The target is a DUF1836 domain-containing protein from Bacillota.

Target sequence: MDQVISLVARFLDLFPHTPGSDPIVTPSTINNYVRMKIMPAPVKKKYTRIHLAYLIMICTLKQSLSISVVSKIIPMNIPEAEVREIYDDFVMRHRSLCRLCTEQVKQLAADVFDLNRKDDAAVKHLVVESAIYSHLYKLLTEKIVALSIEPKPEPVPEADTSPEPLTAAVQEENKVENLAE

Starting minibinder: MNLTLREQMDRMEAMIGFGSIGASYAVIDVQALMIAGKVDEAYDRLEKFLKESGTWEKYKDKYLELKRIYEEQKK

Here is the predicted structure of the unmutated complex.
Amino acid sequence: MDQVISLVARFLDLFPHTPGSDPIVTPSTINNYVRMKIMPAPVKKKYTRIHLAYLIMICTLKQSLSISVVSKIIPMNIPEAEVREIYDDFVMRHRSLCRLCTEQVKQLAADVFDLNRKDDAAVKHLVVESAIYSHLYKLLTEKIVALSIEPKPEPVPEADTSPEPLTAAVQEENKVENLAE
Amino acid sequence: MNLTLREQMDRMEAMIGFGSIGASYAVIDVQALMIAGKVDEAYDRLEKFLKESGTWEKYKDKYLELKRIYEEQKK
Repeated sequence: MDQVISLVARFLDLFPHTPGSDPIVTPSTINNYVRMKIMPAPVKKKYTRIHLAYLIMICTLKQSLSISVVSKIIPMNIPEAEVREIYDDFVMRHRSLCRLCTEQVKQLAADVFDLNRKDDAAVKHLVVESAIYSHLYKLLTEKIVALSIEPKPEPVPEADTSPEPLTAAVQEENKVENLAE
Repeated sequence: MNLTLREQMDRMEAMIGFGSIGASYAVIDVQALMIAGKVDEAYDRLEKFLKESGTWEKYKDKYLELKRIYEEQKK
């Protein structure tokens, strides 16, 4: 337990602008994720590289998304080989997106970086813009999850599209079974 | 010689890389510190990363030379 917390903290809890804030991961946090079945239980009280992969993905996404949303993004009860593929893809995308983000910020703050000029207005604008980007991407993620992964809503009663009454009843029943995982 | 903050940032970024989540966060930390005008702290953050990541011996000469240039032009 403590070794896993230390490893996750070393890789994730590097937000240096809030020293003394609560740890990203505690033993209570890990136990909660296991109880909620959003990560696998330890085997004989041992955590493996698969558990670490889940914790890294969960803790990264939990910084901006609710645990309910995160649980719908990261699949459970899949083979370990698939978990490794998902994790490797996650790290690759994290790397690529971080590189793009830092490059965009250098362009937005070009007066600071190119001209060695203190520009309080540019800093204030960057702060607001980055906050809005964060909000918009969080919103997009939540909407896609709700539309793509959650169970379909119940059909709204509508006028029949044909004169055959039985067709409408059959269509309603068939919509219930299309969610996997 | 005089280096812009962009040239300093680019050199720091090359020493950190994006090879792990922790490296990516270190780049973001350094960039935020530079934008906030806390360039001394940006160098401290880079030093911390190089020592904690086990790459200090690989980059220490580059780090120390870059910091020396910064300290001279800061005056």

Nothing here rests on measurement: every structure and every effect on binding is predicted.

## Mutant 1

Is I21M+L33V harmful or helpful? Helpful, the prediction suggests. In the binder's second helix, I21 lies against the target's L12 and H94. The longer, flexible methionine keeps H94 but trades L12 for I56 and V91, perhaps filling this hydrophobic patch better. Position 33 has no lasting target contact either way, though its share cannot be separated. This mutant becomes the parent, the best design so far, on which further substitutions are made.

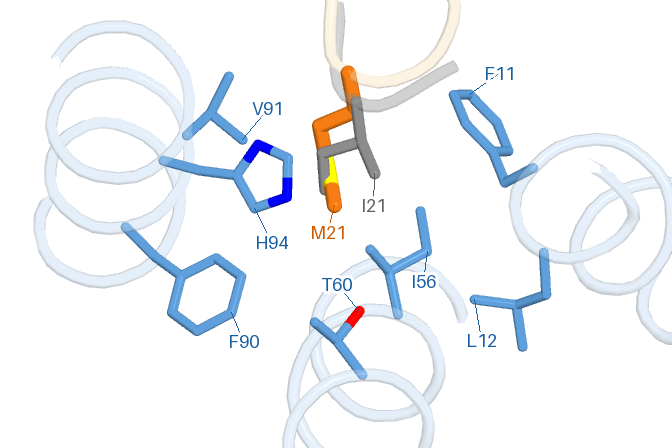
I21M near the target's L12, I56, V91 and H94, with the old side chain gray, the new one orange and target residues blue. In every panel, a dashed line is a polar contact in that particular model; the description keeps to bonds found in a majority of the models.

## Mutant 2

What happens to binding when the binder carries R6V+I35Y? It is predicted to deteriorate. R6, in the first helix, forms a salt bridge with the target's D114 and hydrogen bonds to the backbone at K106 and F113; valine keeps none of these. On the second helix, the bulkier Y35 gains the target's V105, K106 and A109 but loses L126. Either change could be responsible, and neither is kept.

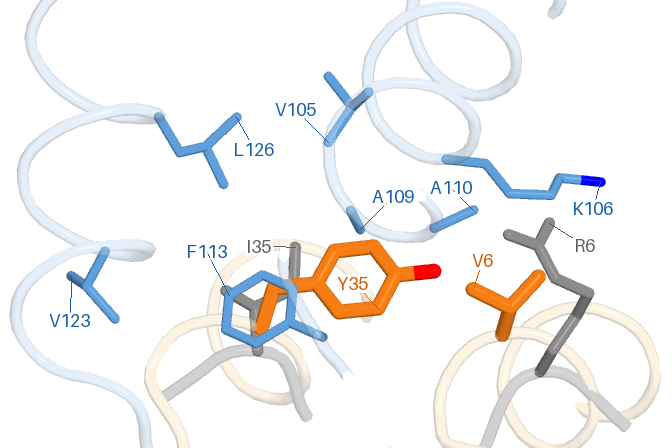
R6V and I35Y near the target's K106, A109, F113 and L126.

## Mutant 3

True or false: with R6K+M21P, the binder no longer binds as well as the parent. True, by prediction. Lysine retains the charge and the hold on the target's F113, yet loses the links to D114 and K106, so charge alone seems insufficient. Proline gives up the target's I56 and V91 for F11 and L12, and may strain the helix.

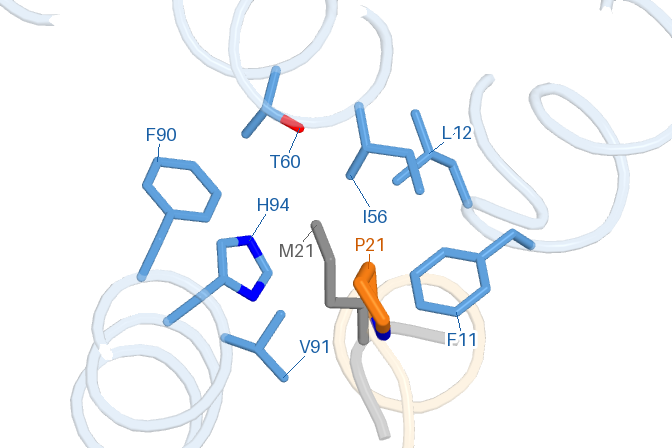
M21P near the target's F11, L12, I56 and V91.

## Mutant 4

Does E13S+Q31R reduce binding? Yes, the predicted drop is large. In the parent, the binder's E13 pairs with the target's K106, while Q31 rests against T102 and V105. Serine cannot form that salt bridge, and arginine brings a long, charged chain to a partly nonpolar surface. The mutant cannot be placed reliably on the target, however, so these explanations remain guesses.

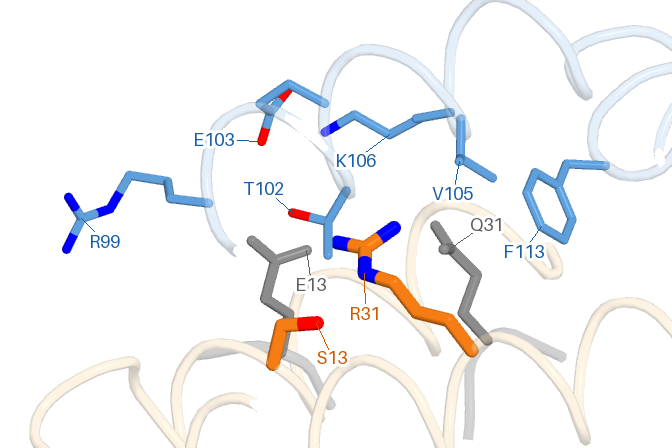
E13S and Q31R near the target's T102, V105 and K106.

## Mutant 5

Would I regret ordering D10N+Y25F? Probably; predicted binding gets worse. In the first helix, N10 turns a salt bridge with the target's K106 into a neutral hydrogen bond. In the second, F25 still meets the target's L14, F15 and H94, but lacks the hydroxyl that bonded to H94. Both conservative substitutions give up a polar interaction that may matter.

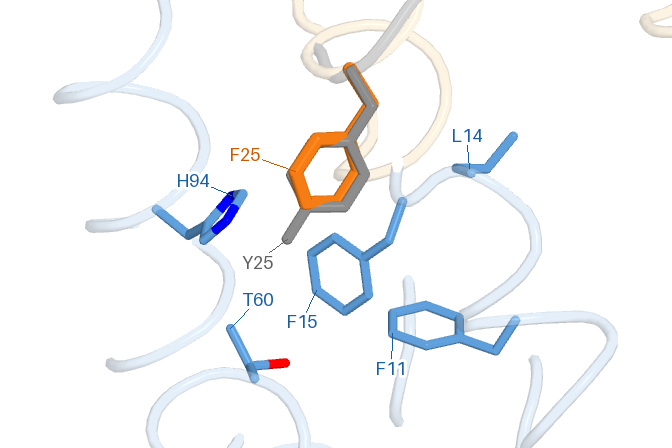
Y25F near the target's L14, F15 and H94.

## Mutant 6

How does F18S+Q31G compare with the parent? It is predicted to underperform. The binder's loop residue F18 covers the target's C98, R99 and T102. Serine makes hydrogen bonds to R95 and R99 but leaves C98 and T102, while glycine at 31 abandons the target's T102 and V105. The new bonds seemingly cannot repay the lost packing.

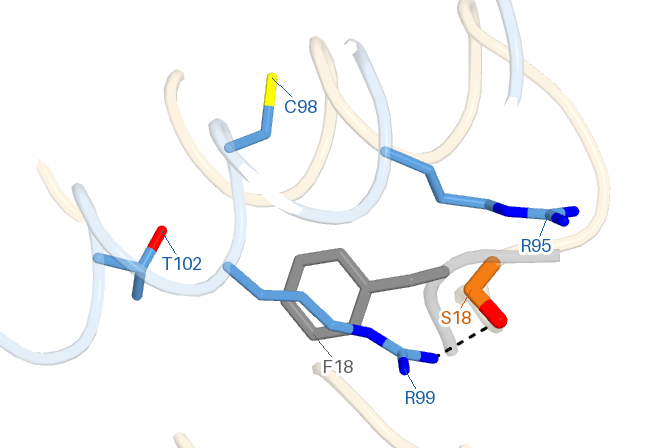
F18S near the target's R95, C98, R99 and T102.

## Mutant 7

Is D29E+Q31M harmful or helpful? Helpful, apparently: predicted binding improves. The binder's M31 loses glutamine's hydrogen bond to the backbone of the target's T102 but stays against T102 and V105, where a nonpolar chain may suit better. E29, on the same helix, just brushes the target's L14 and F15, whereas aspartate had no stable contact. The contacts explain the gain only weakly. This is the new parent.

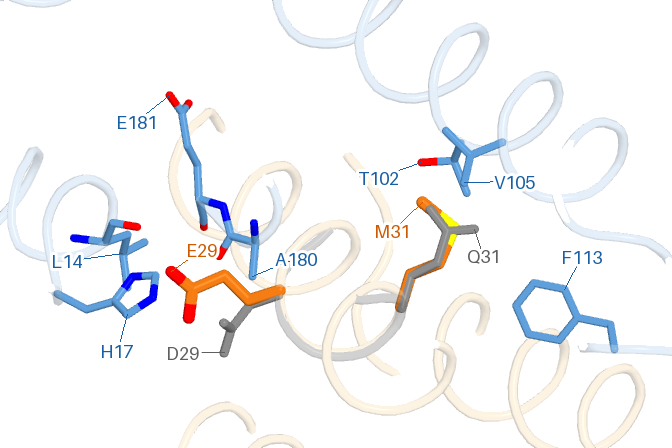
D29E and Q31M near the target's L14, T102 and V105.

## Mutant 8

What happens to binding with S20D+E29K? It is predicted to stay about level. The binder's K29 gains a salt bridge and a hydrogen bond with the target's D13, and meets L14. In the loop, D20 loses serine's faint contact with the target's R95, and F18 drops its backbone bond there. The changes may cancel, or an exposed salt bridge may be worth little. The parent stays.

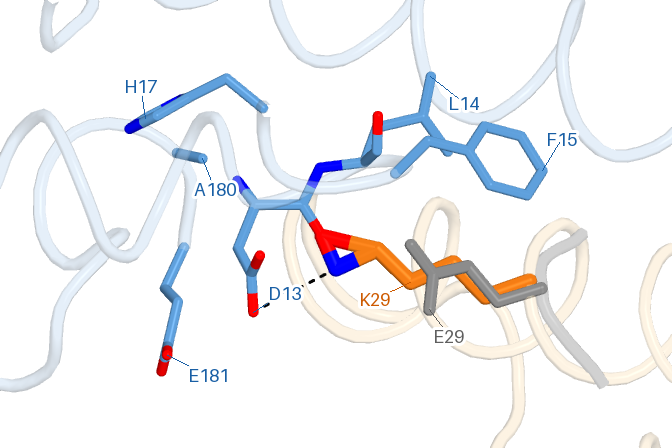
E29K near the target's D13 and L14.

## Mutant 9

True or false: with E29Y+A32I, the binder no longer binds as well as the parent. False; it is predicted to bind better. The binder's Y29 settles against the target's F15 and P16, and I32, a helical turn along, reaches F15 where alanine had no steady partner. Larger hydrophobic side chains plausibly suit this nonpolar target loop, though neither is tested alone. Both pass into the new parent.

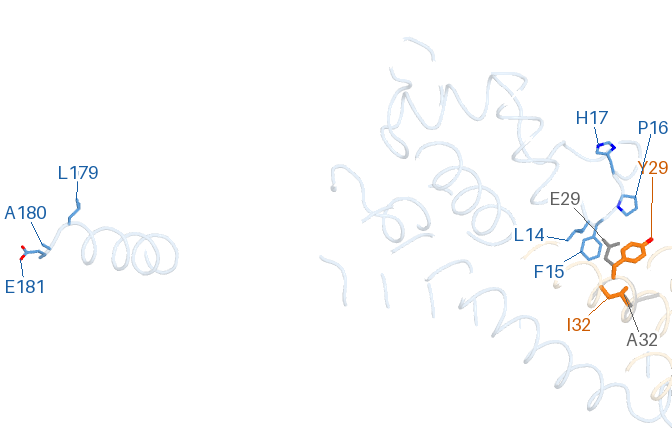
E29Y and A32I near the target's F15 and P16.

## Mutant 10

Does F18Y+A26L reduce binding? No, predicted binding roughly holds. The binder's Y18 keeps a ring against the target's C98 and R99 and now meets T102 through a hydrogen bond, so the hydroxyl appears tolerated. Position 26, in the second helix, has no lasting target contact as either residue. The parent is retained.

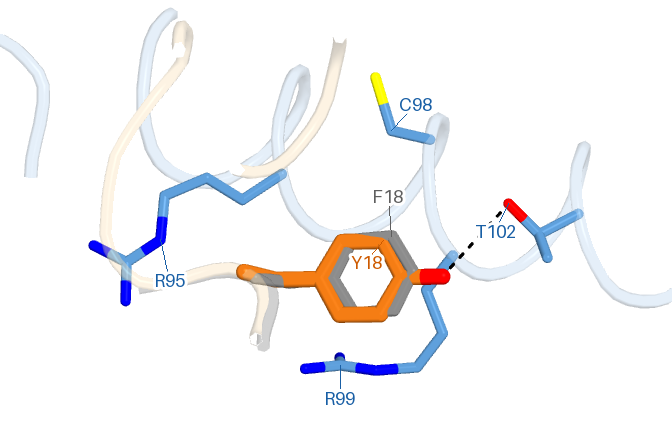
F18Y near the target's C98, R99 and T102.

## Mutant 11

Would I regret ordering F18H+V27L? Probably; binding is expected to weaken. The binder's smaller, more polar H18 keeps the target's R99 but loses C98, T102 and the backbone bond to R95. L27, in the second helix, loses valine's slight contact with T102. Alongside the serine and tyrosine mutants, this suggests that position 18 prefers a large, mostly nonpolar ring.

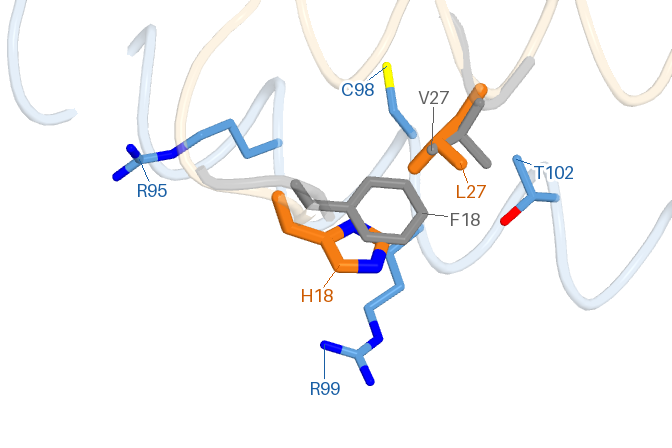
F18H and V27L near the target's C98, R99 and T102.

## Mutant 12

How does M21D+I35T compare with the parent? It is predicted to fall far short, and the binder shifts on the target. D21 touches the target's F11 instead of I56, V91 and H94; a charge is probably costly in that hydrophobic patch. The smaller, polar T35 loses the target's L126 and only grazes A109 and F113. Hydrophobic contacts thus thin out at both ends of the second helix.

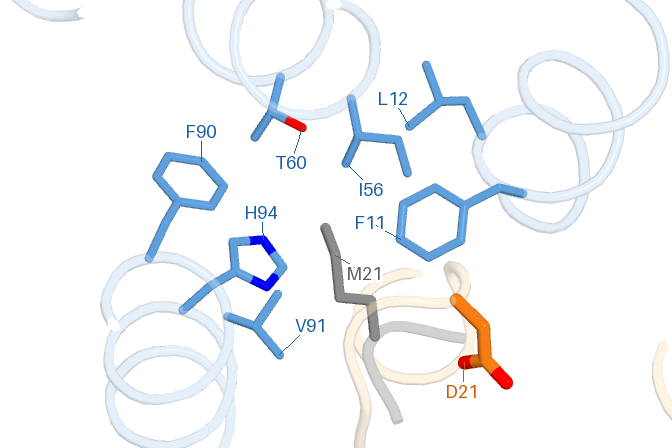
M21D near the target's F11, I56, V91 and H94.

## Mutant 13

Is R6L+S24K harmful or helpful? Very harmful, by prediction. The binder's L6 merely leans on the target's K106, without arginine's hydrogen bonds or salt bridge. In the second helix, the small S24 sat against the target's C98; lysine extends to H94 and R95, possibly bringing crowding and charge repulsion. The binder shifts, and its M21 loses the target's V91.

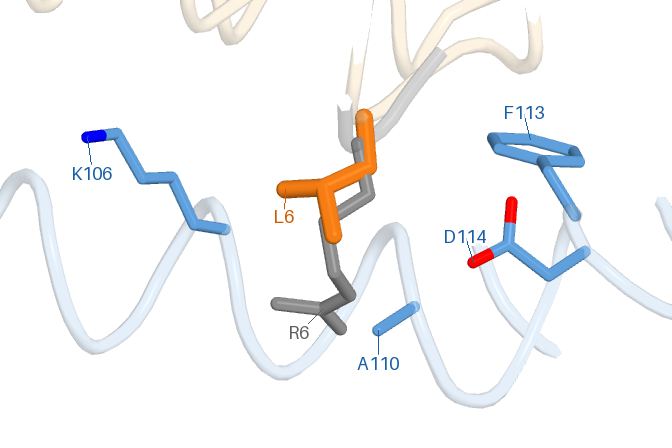
R6L near the target's K106, F113 and D114.

## Mutant 14

What happens to binding with R6E+Y25M? It is expected to deteriorate. The binder's E6 carries the same charge as the target's D114 and only skims K106 and A110, while neighboring L5 loses the target's V112 and N116. M25 touches the target's F15 and H94 but gives up L12, L14 and the hydrogen bond to H94, which phenylalanine also lacked.

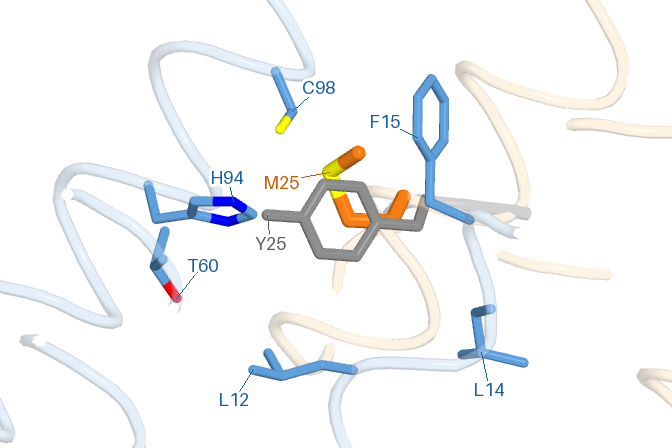
Y25M near the target's L12, L14, F15 and H94.

## Mutant 15

True or false: with D10A+M21S, the binder no longer binds as well as the parent. True, the prediction says. The binder's A10 forfeits the salt bridge with the target's K106. S21 loses the target's I56 and makes only glancing contact with V91 and H94, presumably being too short and polar to fill methionine's place.

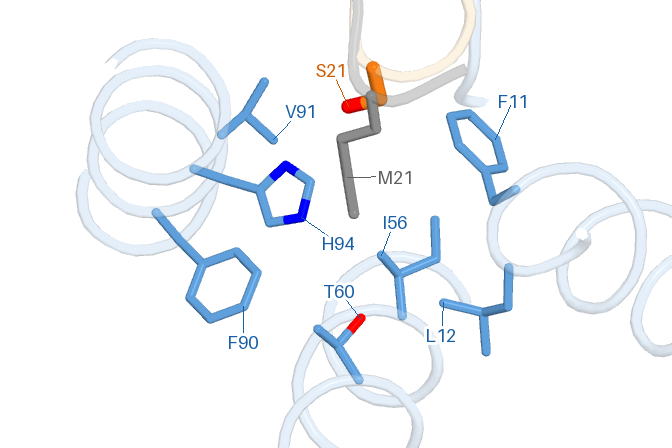
M21S near the target's I56, V91 and H94.

## Mutant 16

Does L5T+R6Y reduce binding? Yes, predicted binding falls sharply. The binder's L5 lay against the target's V112 and F113; threonine moves to A109 and hydrogen-bonds to D114. Y6 meets the target's K106 and A110 but has no salt bridge. Neither keeps its backbone bond to the target's F113, and the binder's M9 also leaves that ring, so losing this grip is a likely cause.

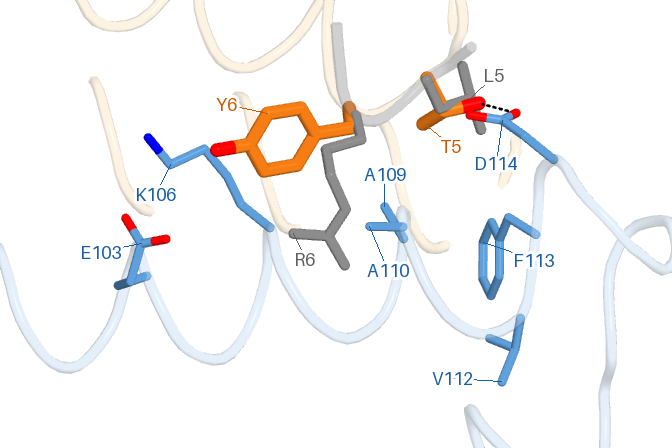
L5T and R6Y near the target's V112, F113 and D114.

## What the target wants

The best design is mutant 9, predicted to bind far better than the start. Its net substitutions are I21M+D29Y+Q31M+A32I+L33V.

Final sequence: MNLTLREQMDRMEAMIGFGSMGASYAVIYVMIVMIAGKVDEAYDRLEKFLKESGTWEKYKDKYLELKRIYEEQKK

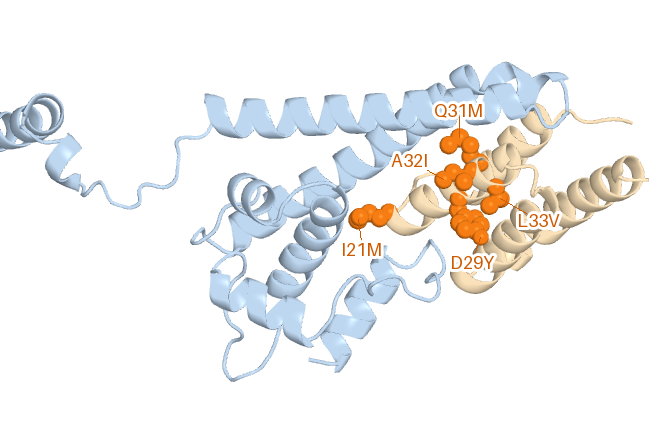
The final complex, with the target pale blue, the binder pale orange and side chains that differ from the start as orange spheres.

Substitutions always came in pairs, so single-position preferences are inferences. On the binder's first helix, the predictions favor L5 and M9 against the target's F113, R6 reaching D114 and the K106 backbone, and acidic residues at 10 and 13 facing K106. Every mutant replacing R6 fares worse, even the one with lysine.

Further along, they favor mostly hydrophobic contacts: phenylalanine or tyrosine at binder position 18 over the target's C98 and R99, M21 at I56 and V91, Y25 bonded to H94, Y29 and I32 on F15, M31 at T102 and V105, and I35 at F113 and L126. They argue against proline or short polar residues at 21, a long charged chain at 24 or 31, and shrinking the side chains that cover the target's nonpolar surface.